Ranking nanobody variants against a bacterial eCIS core domain-containing protein

Target sequence: MNGVRIIERSWLARVARRNLRVKRVAMVLGGTIHLSGATREEFLQSDAWVAHELAHLEQFRRYGIVRFVMLYLLESARHGYHHNRFEVAARQAERVASSAKER

Starting nanobody: EVQLLESGGGEVQPGGSLRLSCAASGFTVSTNFMHWYRQAPGKQREWVSTIYAMGYIHYASSVKGRFTISRDNAKNTLYLQMSSLRAEDTAVYYCAKYEDDEYDYNAPAYWGQGTLVTVKP

Predicted complex (target, then binder):
Amino acid sequence: MNGVRIIERSWLARVARRNLRVKRVAMVLGGTIHLSGATREEFLQSDAWVAHELAHLEQFRRYGIVRFVMLYLLESARHGYHHNRFEVAARQAERVASSAKER
Amino acid sequence: EVQLLESGGGEVQPGGSLRLSCAASGFTVSTNFMHWYRQAPGKQREWVSTIYAMGYIHYASSVKGRFTISRDNAKNTLYLQMSSLRAEDTAVYYCAKYEDDEYDYNAPAYWGQGTLVTVKP
Repeated sequence: MNGVRIIERSWLARVARRNLRVKRVAMVLGGTIHLSGATREEFLQSDAWVAHELAHLEQFRRYGIVRFVMLYLLESARHGYHHNRFEVAARQAERVASSAKER
Repeated sequence: EVQLLESGGGEVQPGGSLRLSCAASGFTVSTNFMHWYRQAPGKQREWVSTIYAMGYIHYASSVKGRFTISRDNAKNTLYLQMSSLRAEDTAVYYCAKYEDDEYDYNAPAYWGQGTLVTVKP
């Protein structure tokens, strides 16, 4: 994970974790992965989870912080979280990193 | 048309090194997600490494620290530098690219013909 900053026990991620009512969360802002409820080691052990967040880092780098946040929110408003094209792309990255088990 | 051509495979002793190349045509390597996969005889194809279009790199746990993915924009070529090779690394190695702008779990992928790496027991 060269060039990627990971912050454990992030207040930003903690707010998201509480709002989503989940035990652990990772969220990306700019070039940083923010963790709450999971350690760096726990996060890095999951290829699928790492791939998901790398996809969001990629999106931030492609569009810049402000533009990506605006595009993300518009996409969520039109299609919902699950069908948000940026979340769809992140789930595709999970599939790649989970190995080519399927045809 | 998209074409991918792997090369650089061969026989090596355990602990040895090889560099695989994937020459691409029909698209630009540096602006695409590029992947390495491998398939040992009788096994399912498994993911090895990805280099993201914006330069992020991710390795499968089994190869992290031993393999290095890279690309050369001038040659439109993807590389996999393999070191500290083990018998379990014996496989046909493939480079791959998926269709751009994909939101579909079944998005088409382009594969090369593969290059055989044999690590002697």

The site on this eCIS core domain-containing protein is mostly helical. The binder's CDR2 lies along target residues D47 to R61, where nonpolar V50, A51, L54 and L57 sit beside charged E58 and R61. CDR3 reaches target R85, R95 and V96, while CDR1 and framework W47 touch both stretches.

All structures and binding effects here are computed predictions rather than measurements. Numbering is sequential along each chain, not by an antibody scheme. Each variant is compared with the parent sequence, meaning the best design so far.

1. With T50->V/Y52->H, the predicted call is sharply reduced binding. In CDR2, T50 only grazes target V96, but Y52 hydrogen-bonds to the backbone of target A51 and packs against L54 and E58. Histidine may be too short to do both, though the variant has no reliable pose and neither swap is isolated.

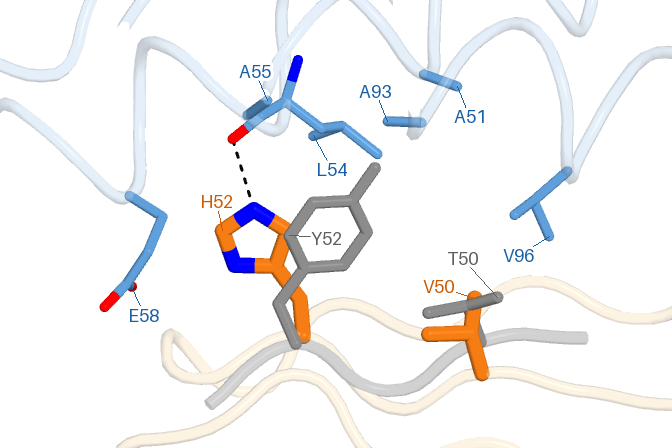
T50->V/Y52->H near target A51, L54, E58 and V96, with old side chains gray, new ones orange and target residues blue. These views use one predicted model apiece and draw its polar contacts as dashes; the text counts only contacts that most of the models share.

2. M54->G destabilizes the modelled complex. This CDR2 methionine rests against target E58 and R61, and its backbone hydrogen-bonds to both. Glycine keeps only the bond to E58. The lost contacts apparently outweigh a new backbone hydrogen bond from binder Y105 to target Q92.

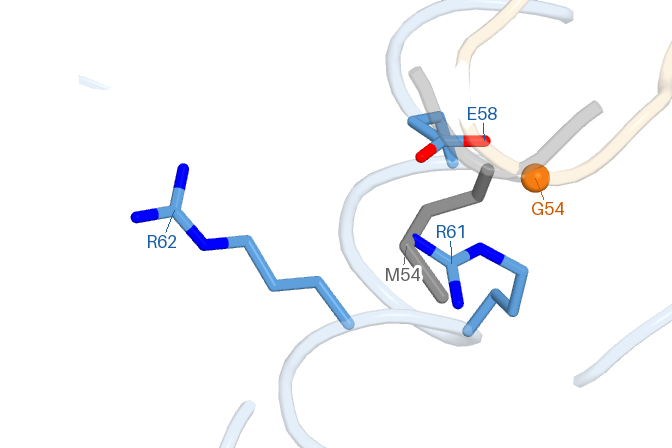
M54->G beside target E58, R61 and R62.

3. Given I57->Y/H58->N, the binder is predicted to fall far short of the parent sequence. In CDR2, I57 merely brushes target L54, whereas H58 covers target D47, V50, A51 and L54. Losing that ring seems the likelier cause, but no dependable pose emerges to check this.

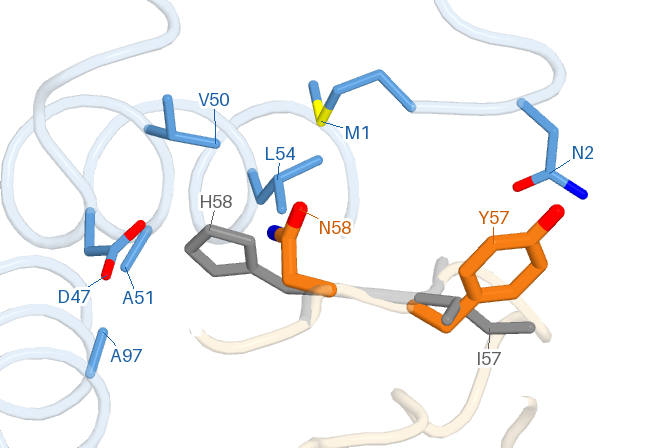
I57->Y/H58->N, overlaid on the parent's pose, near target D47, V50, A51 and L54.

4. Introduce H35->N/N106->P and you get a steep decline in predicted binding. H35 in CDR1 leans on target V96, and N106 in CDR3 skims target R95. The variant cannot be placed with confidence; asparagine might leave a gap, or proline might distort the loop.

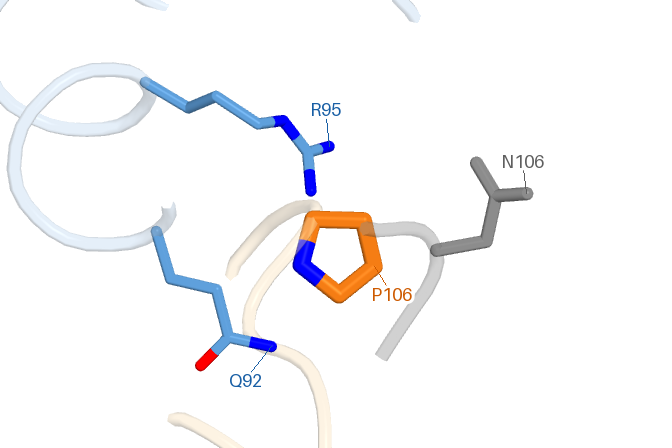
N106->P, overlaid on the parent's pose, near target Q92 and R95.

5. Y56->W/E102->D renders the binder much less potent in the prediction. Y56 in CDR2 nestles among target V4, L54, L57, E58 and R61, while E102 in CDR3 has no lasting contact. Tryptophan may be too bulky for that niche, a tentative reading given paired swaps and no trustworthy pose.

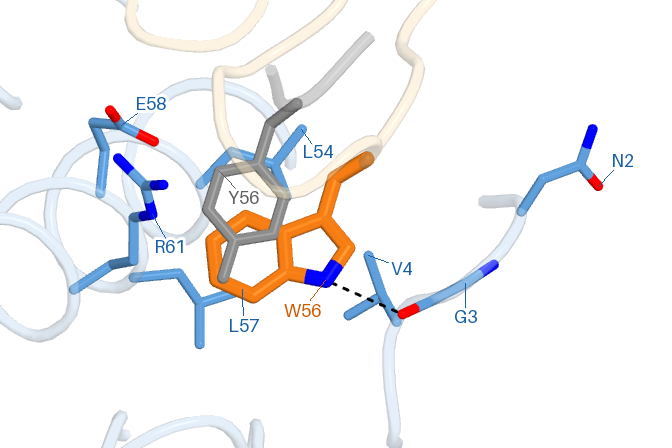
Y56->W among target V4, L54, L57, E58 and R61.

6. For M54->R, the prediction is greatly reduced binding, with no settled pose. Arginine could in principle pair with target E58, but it also brings positive charge toward target R61 and R62. A neutral, flexible methionine probably suits the aliphatic stems of these side chains better.

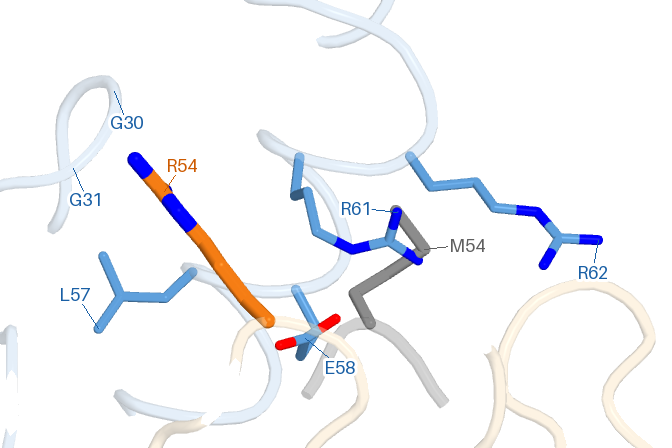
M54->R near target L57, E58, R61 and R62.

7. Y105->N/A107->P stabilizes the modelled complex. In CDR3, Y105 packs against target R95 and makes a backbone hydrogen bond to it, whereas asparagine only grazes target V88 and R95. Proline meets target Q92, where alanine has no steady contact, and may also stiffen the loop. The credit cannot be divided, and both swaps enter the parent sequence.

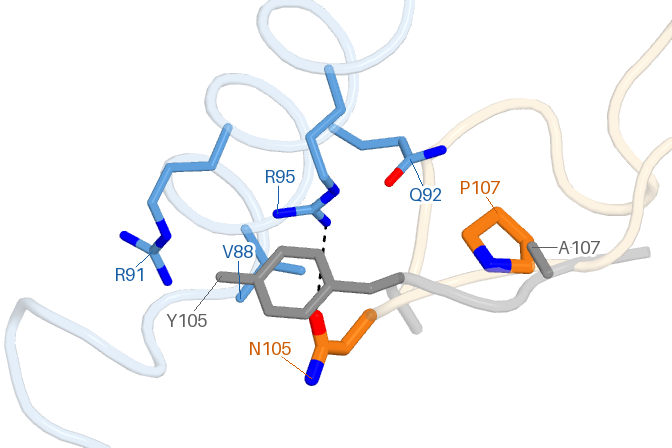
Y105->N/A107->P beside target V88, R91, Q92 and R95.

8. With M54->R/I57->S, the binder is expected to underperform the parent sequence badly, and its placement is uncertain. Binder M54 now lies against target R62 as well as E58 and R61, while binder I57 hardly reaches target L54. Given variant 6, the arginine alone could explain this.

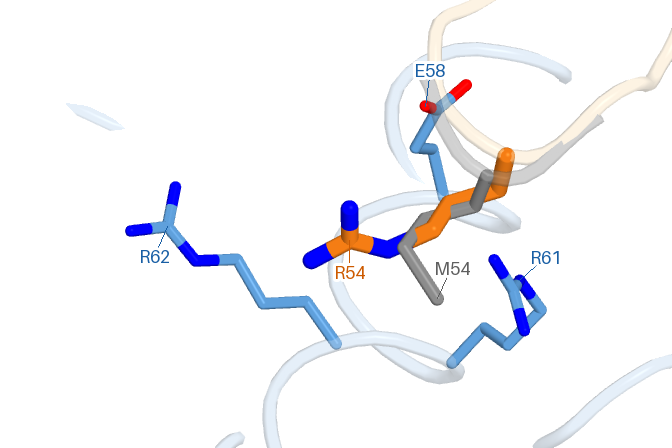
M54->R beside target E58, R61 and R62.

9. Introduce M54->V/Y103->H and predicted binding drops steeply. Y103 in CDR3 makes only glancing contact with target R85 and V88, so suspicion falls on valine, which is branched and lacks methionine's reach toward target E58, R61 and R62. Without a credible pose, either swap remains a candidate.

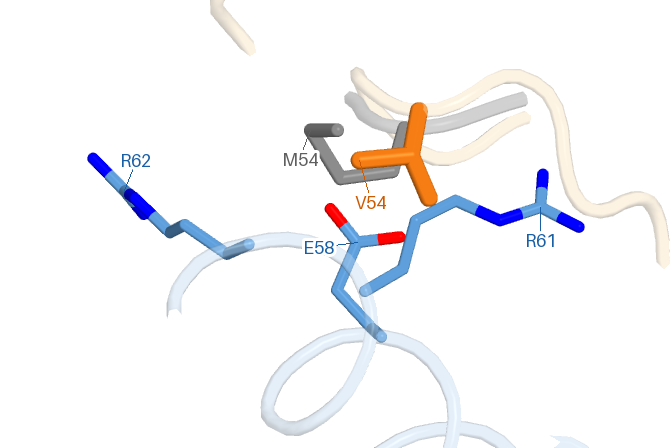
M54->V, overlaid on the parent's pose, near target E58, R61 and R62.

10. H58->N makes the binder far less potent, as computed. Histidine spans target D47, V50, A51 and L54; asparagine retains only L54. Binder H35, W47 and P107 also lose their packing on target V96, D47 and Q92, respectively. This isolated swap suggests that the ring helps seat the whole binder.

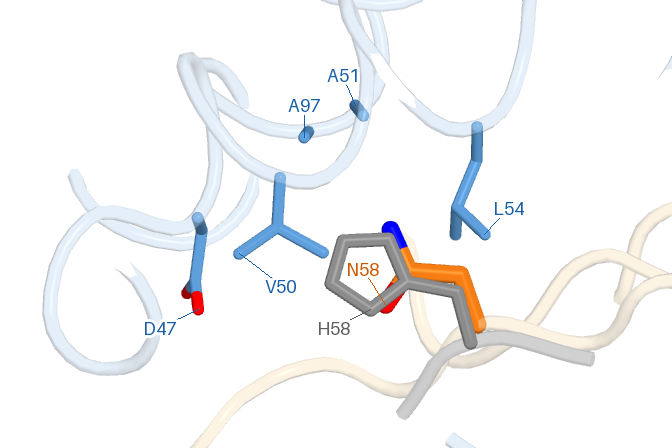
H58->N beside target D47, V50, A51 and L54.

11. For P108->D, the predicted call is enhanced binding. Neither residue at this CDR3 position contacts the target steadily, so direct contacts do not explain it, although binder Y103 gains a hydrogen bond to target R85. Negative charge may suit the target's nearby basic tail. D108 is carried forward.

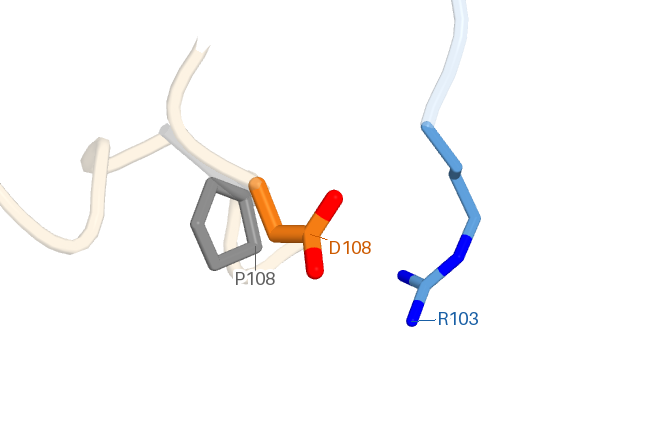
P108->D near target R103.

12. Y56->F/Y98->W gives a more stable predicted complex. Binder F56 keeps tyrosine's packing but gives up its hydrogen bond to target R61. In CDR3, W98 keeps target V96 and K101 and adds Q92 and R95, so the larger ring plausibly helps, though it is not isolated. Binder Y52 regains its bond to the backbone of target A51. Binder E102 trades a salt bridge with target R62 for packing on R85, and binder Y103 shifts its hydrogen bond from target R85 to E75. Both swaps are kept.

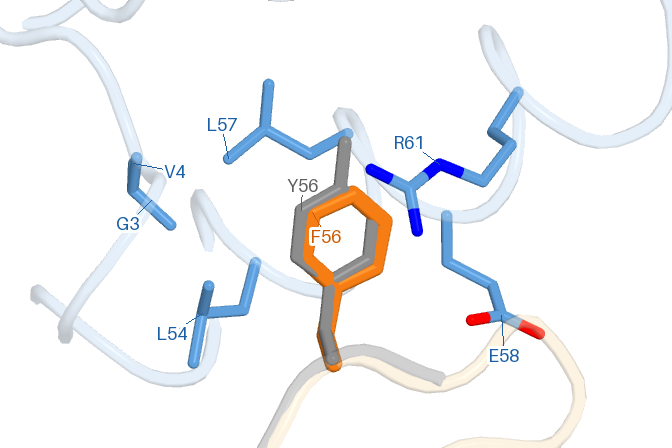
Y56->F among target V4, L54, L57, E58 and R61.

13. Carrying A109->W, the binder is predicted to trail the parent sequence by a wide margin. This CDR3 alanine sits against target K101 and shares a backbone-to-backbone hydrogen bond with target R103. Tryptophan meets target V96 instead. Binder W98 loses target R95 and K101, and binder E102 stops packing on target R85, suggesting that the bulk displaces the loop.

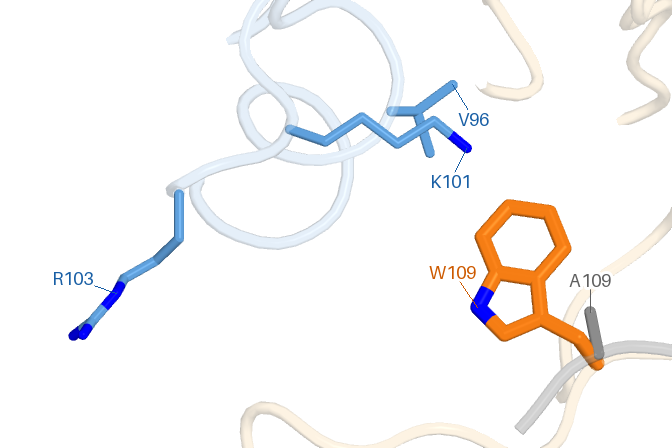
A109->W near target V96, K101 and R103.

14. Make F56->Y/P107->N and you get a large decline in computed binding. Tyrosine restores the hydrogen bond to target R61, but asparagine only brushes target Q92 and K101, losing proline's packing and backbone hydrogen bond. Framework Y37 and Q44 leave target K101 and A100, and binder E102 loses a salt bridge to target R85. Since earlier parents tolerate Y56, proline's removal is the likelier cause.

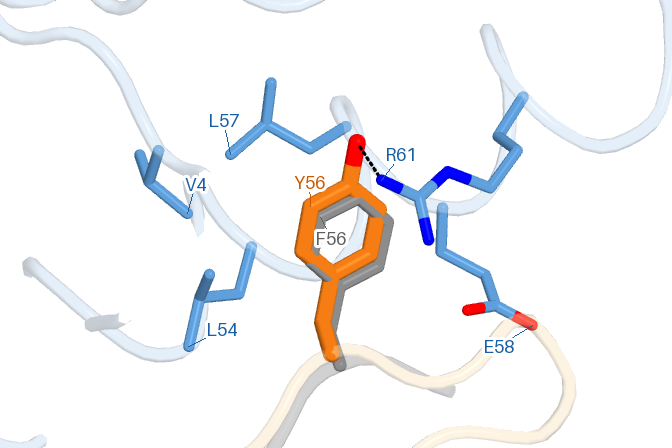
F56->Y among target V4, L54, L57, E58 and R61.

15. Y52->I/E102->L leaves the binder with much lower predicted potency and no convincing pose. Isoleucine cannot supply tyrosine's hydrogen bond to target A51, and leucine cannot replace glutamate's salt bridge to target R85. Either loss could be responsible.

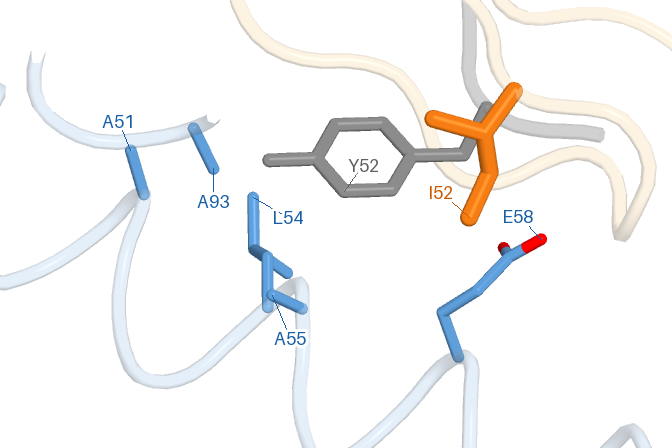
Y52->I, overlaid on the parent's pose, near target A51, L54 and E58.

16. For F56->E/D108->Q, the prediction is severely reduced binding, with the pose unresolved. Glutamate would put a charge against target V4, L54 and L57, next to acidic E58. Binder D108 forms a salt bridge with target R103 in the current parent, which neutral glutamine cannot keep. Both swaps may contribute.

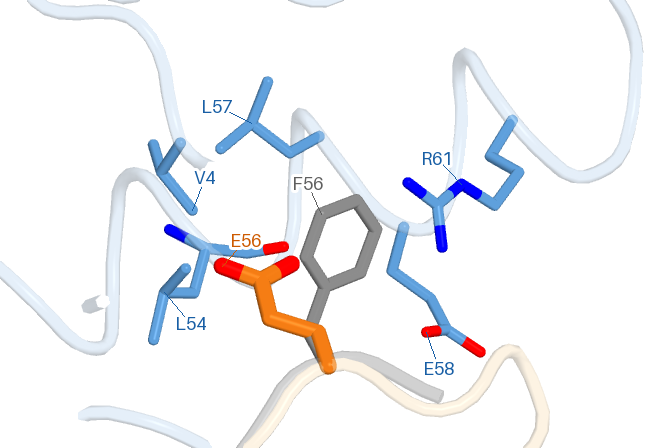
F56->E, overlaid on the parent's pose, near target V4, L54, L57 and E58.

17. Y52->F/H58->G strongly destabilizes the modelled complex, and no reliable pose remains. Phenylalanine lacks the hydroxyl to bond with target A51, and glycine removes the ring covering target D47, V50, A51 and L54. Variant 10 suggests that losing histidine could suffice, so the hydroxyl's own worth stays uncertain.

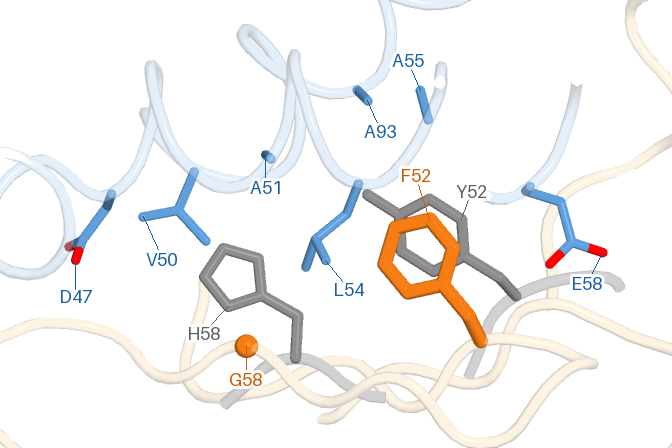
Y52->F/H58->G near target D47, V50, A51, L54 and E58.

The best design overall is variant 12, which carries Y56->F/Y98->W/Y105->N/A107->P/P108->D and is predicted to bind far better than the start.

Final sequence: EVQLLESGGGEVQPGGSLRLSCAASGFTVSTNFMHWYRQAPGKQREWVSTIYAMGFIHYASSVKGRFTISRDNAKNTLYLQMSSLRAEDTAVYYCAKWEDDEYDNNPDAYWGQGTLVTVKP

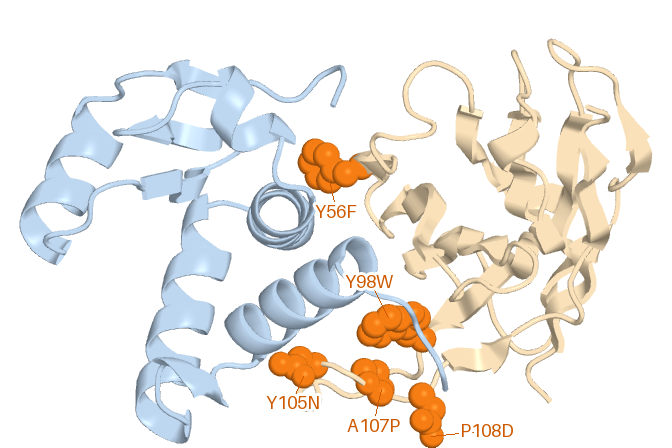
The whole final complex, with the target pale blue, the binder pale orange and side chains that differ from the start as orange spheres.

The predictions favor a CDR2 that lays rings and a flexible, neutral side chain along the target helix running through L54. Single swaps support binder H58 over target D47 to L54, and binder M54 against target E58, R61 and R62. Paired swaps suggest keeping binder Y52 for its bond to target A51, and a phenyl-sized ring at binder position 56 for the nonpolar patch.

In CDR3, they favor W98 over target Q92, R95 and V96, N105 together with P107 near target Q92, and a small A109 against the target's tail. Acidic binder residues E102 and D108 complement target R85 and R103. The clearest changes to avoid in the binder are arginine or glycine at 54, loss of the ring at 58 and bulk at 109; tryptophan or glutamate at 56 and removal of P107 also look unfavorable, though only in combination with other swaps.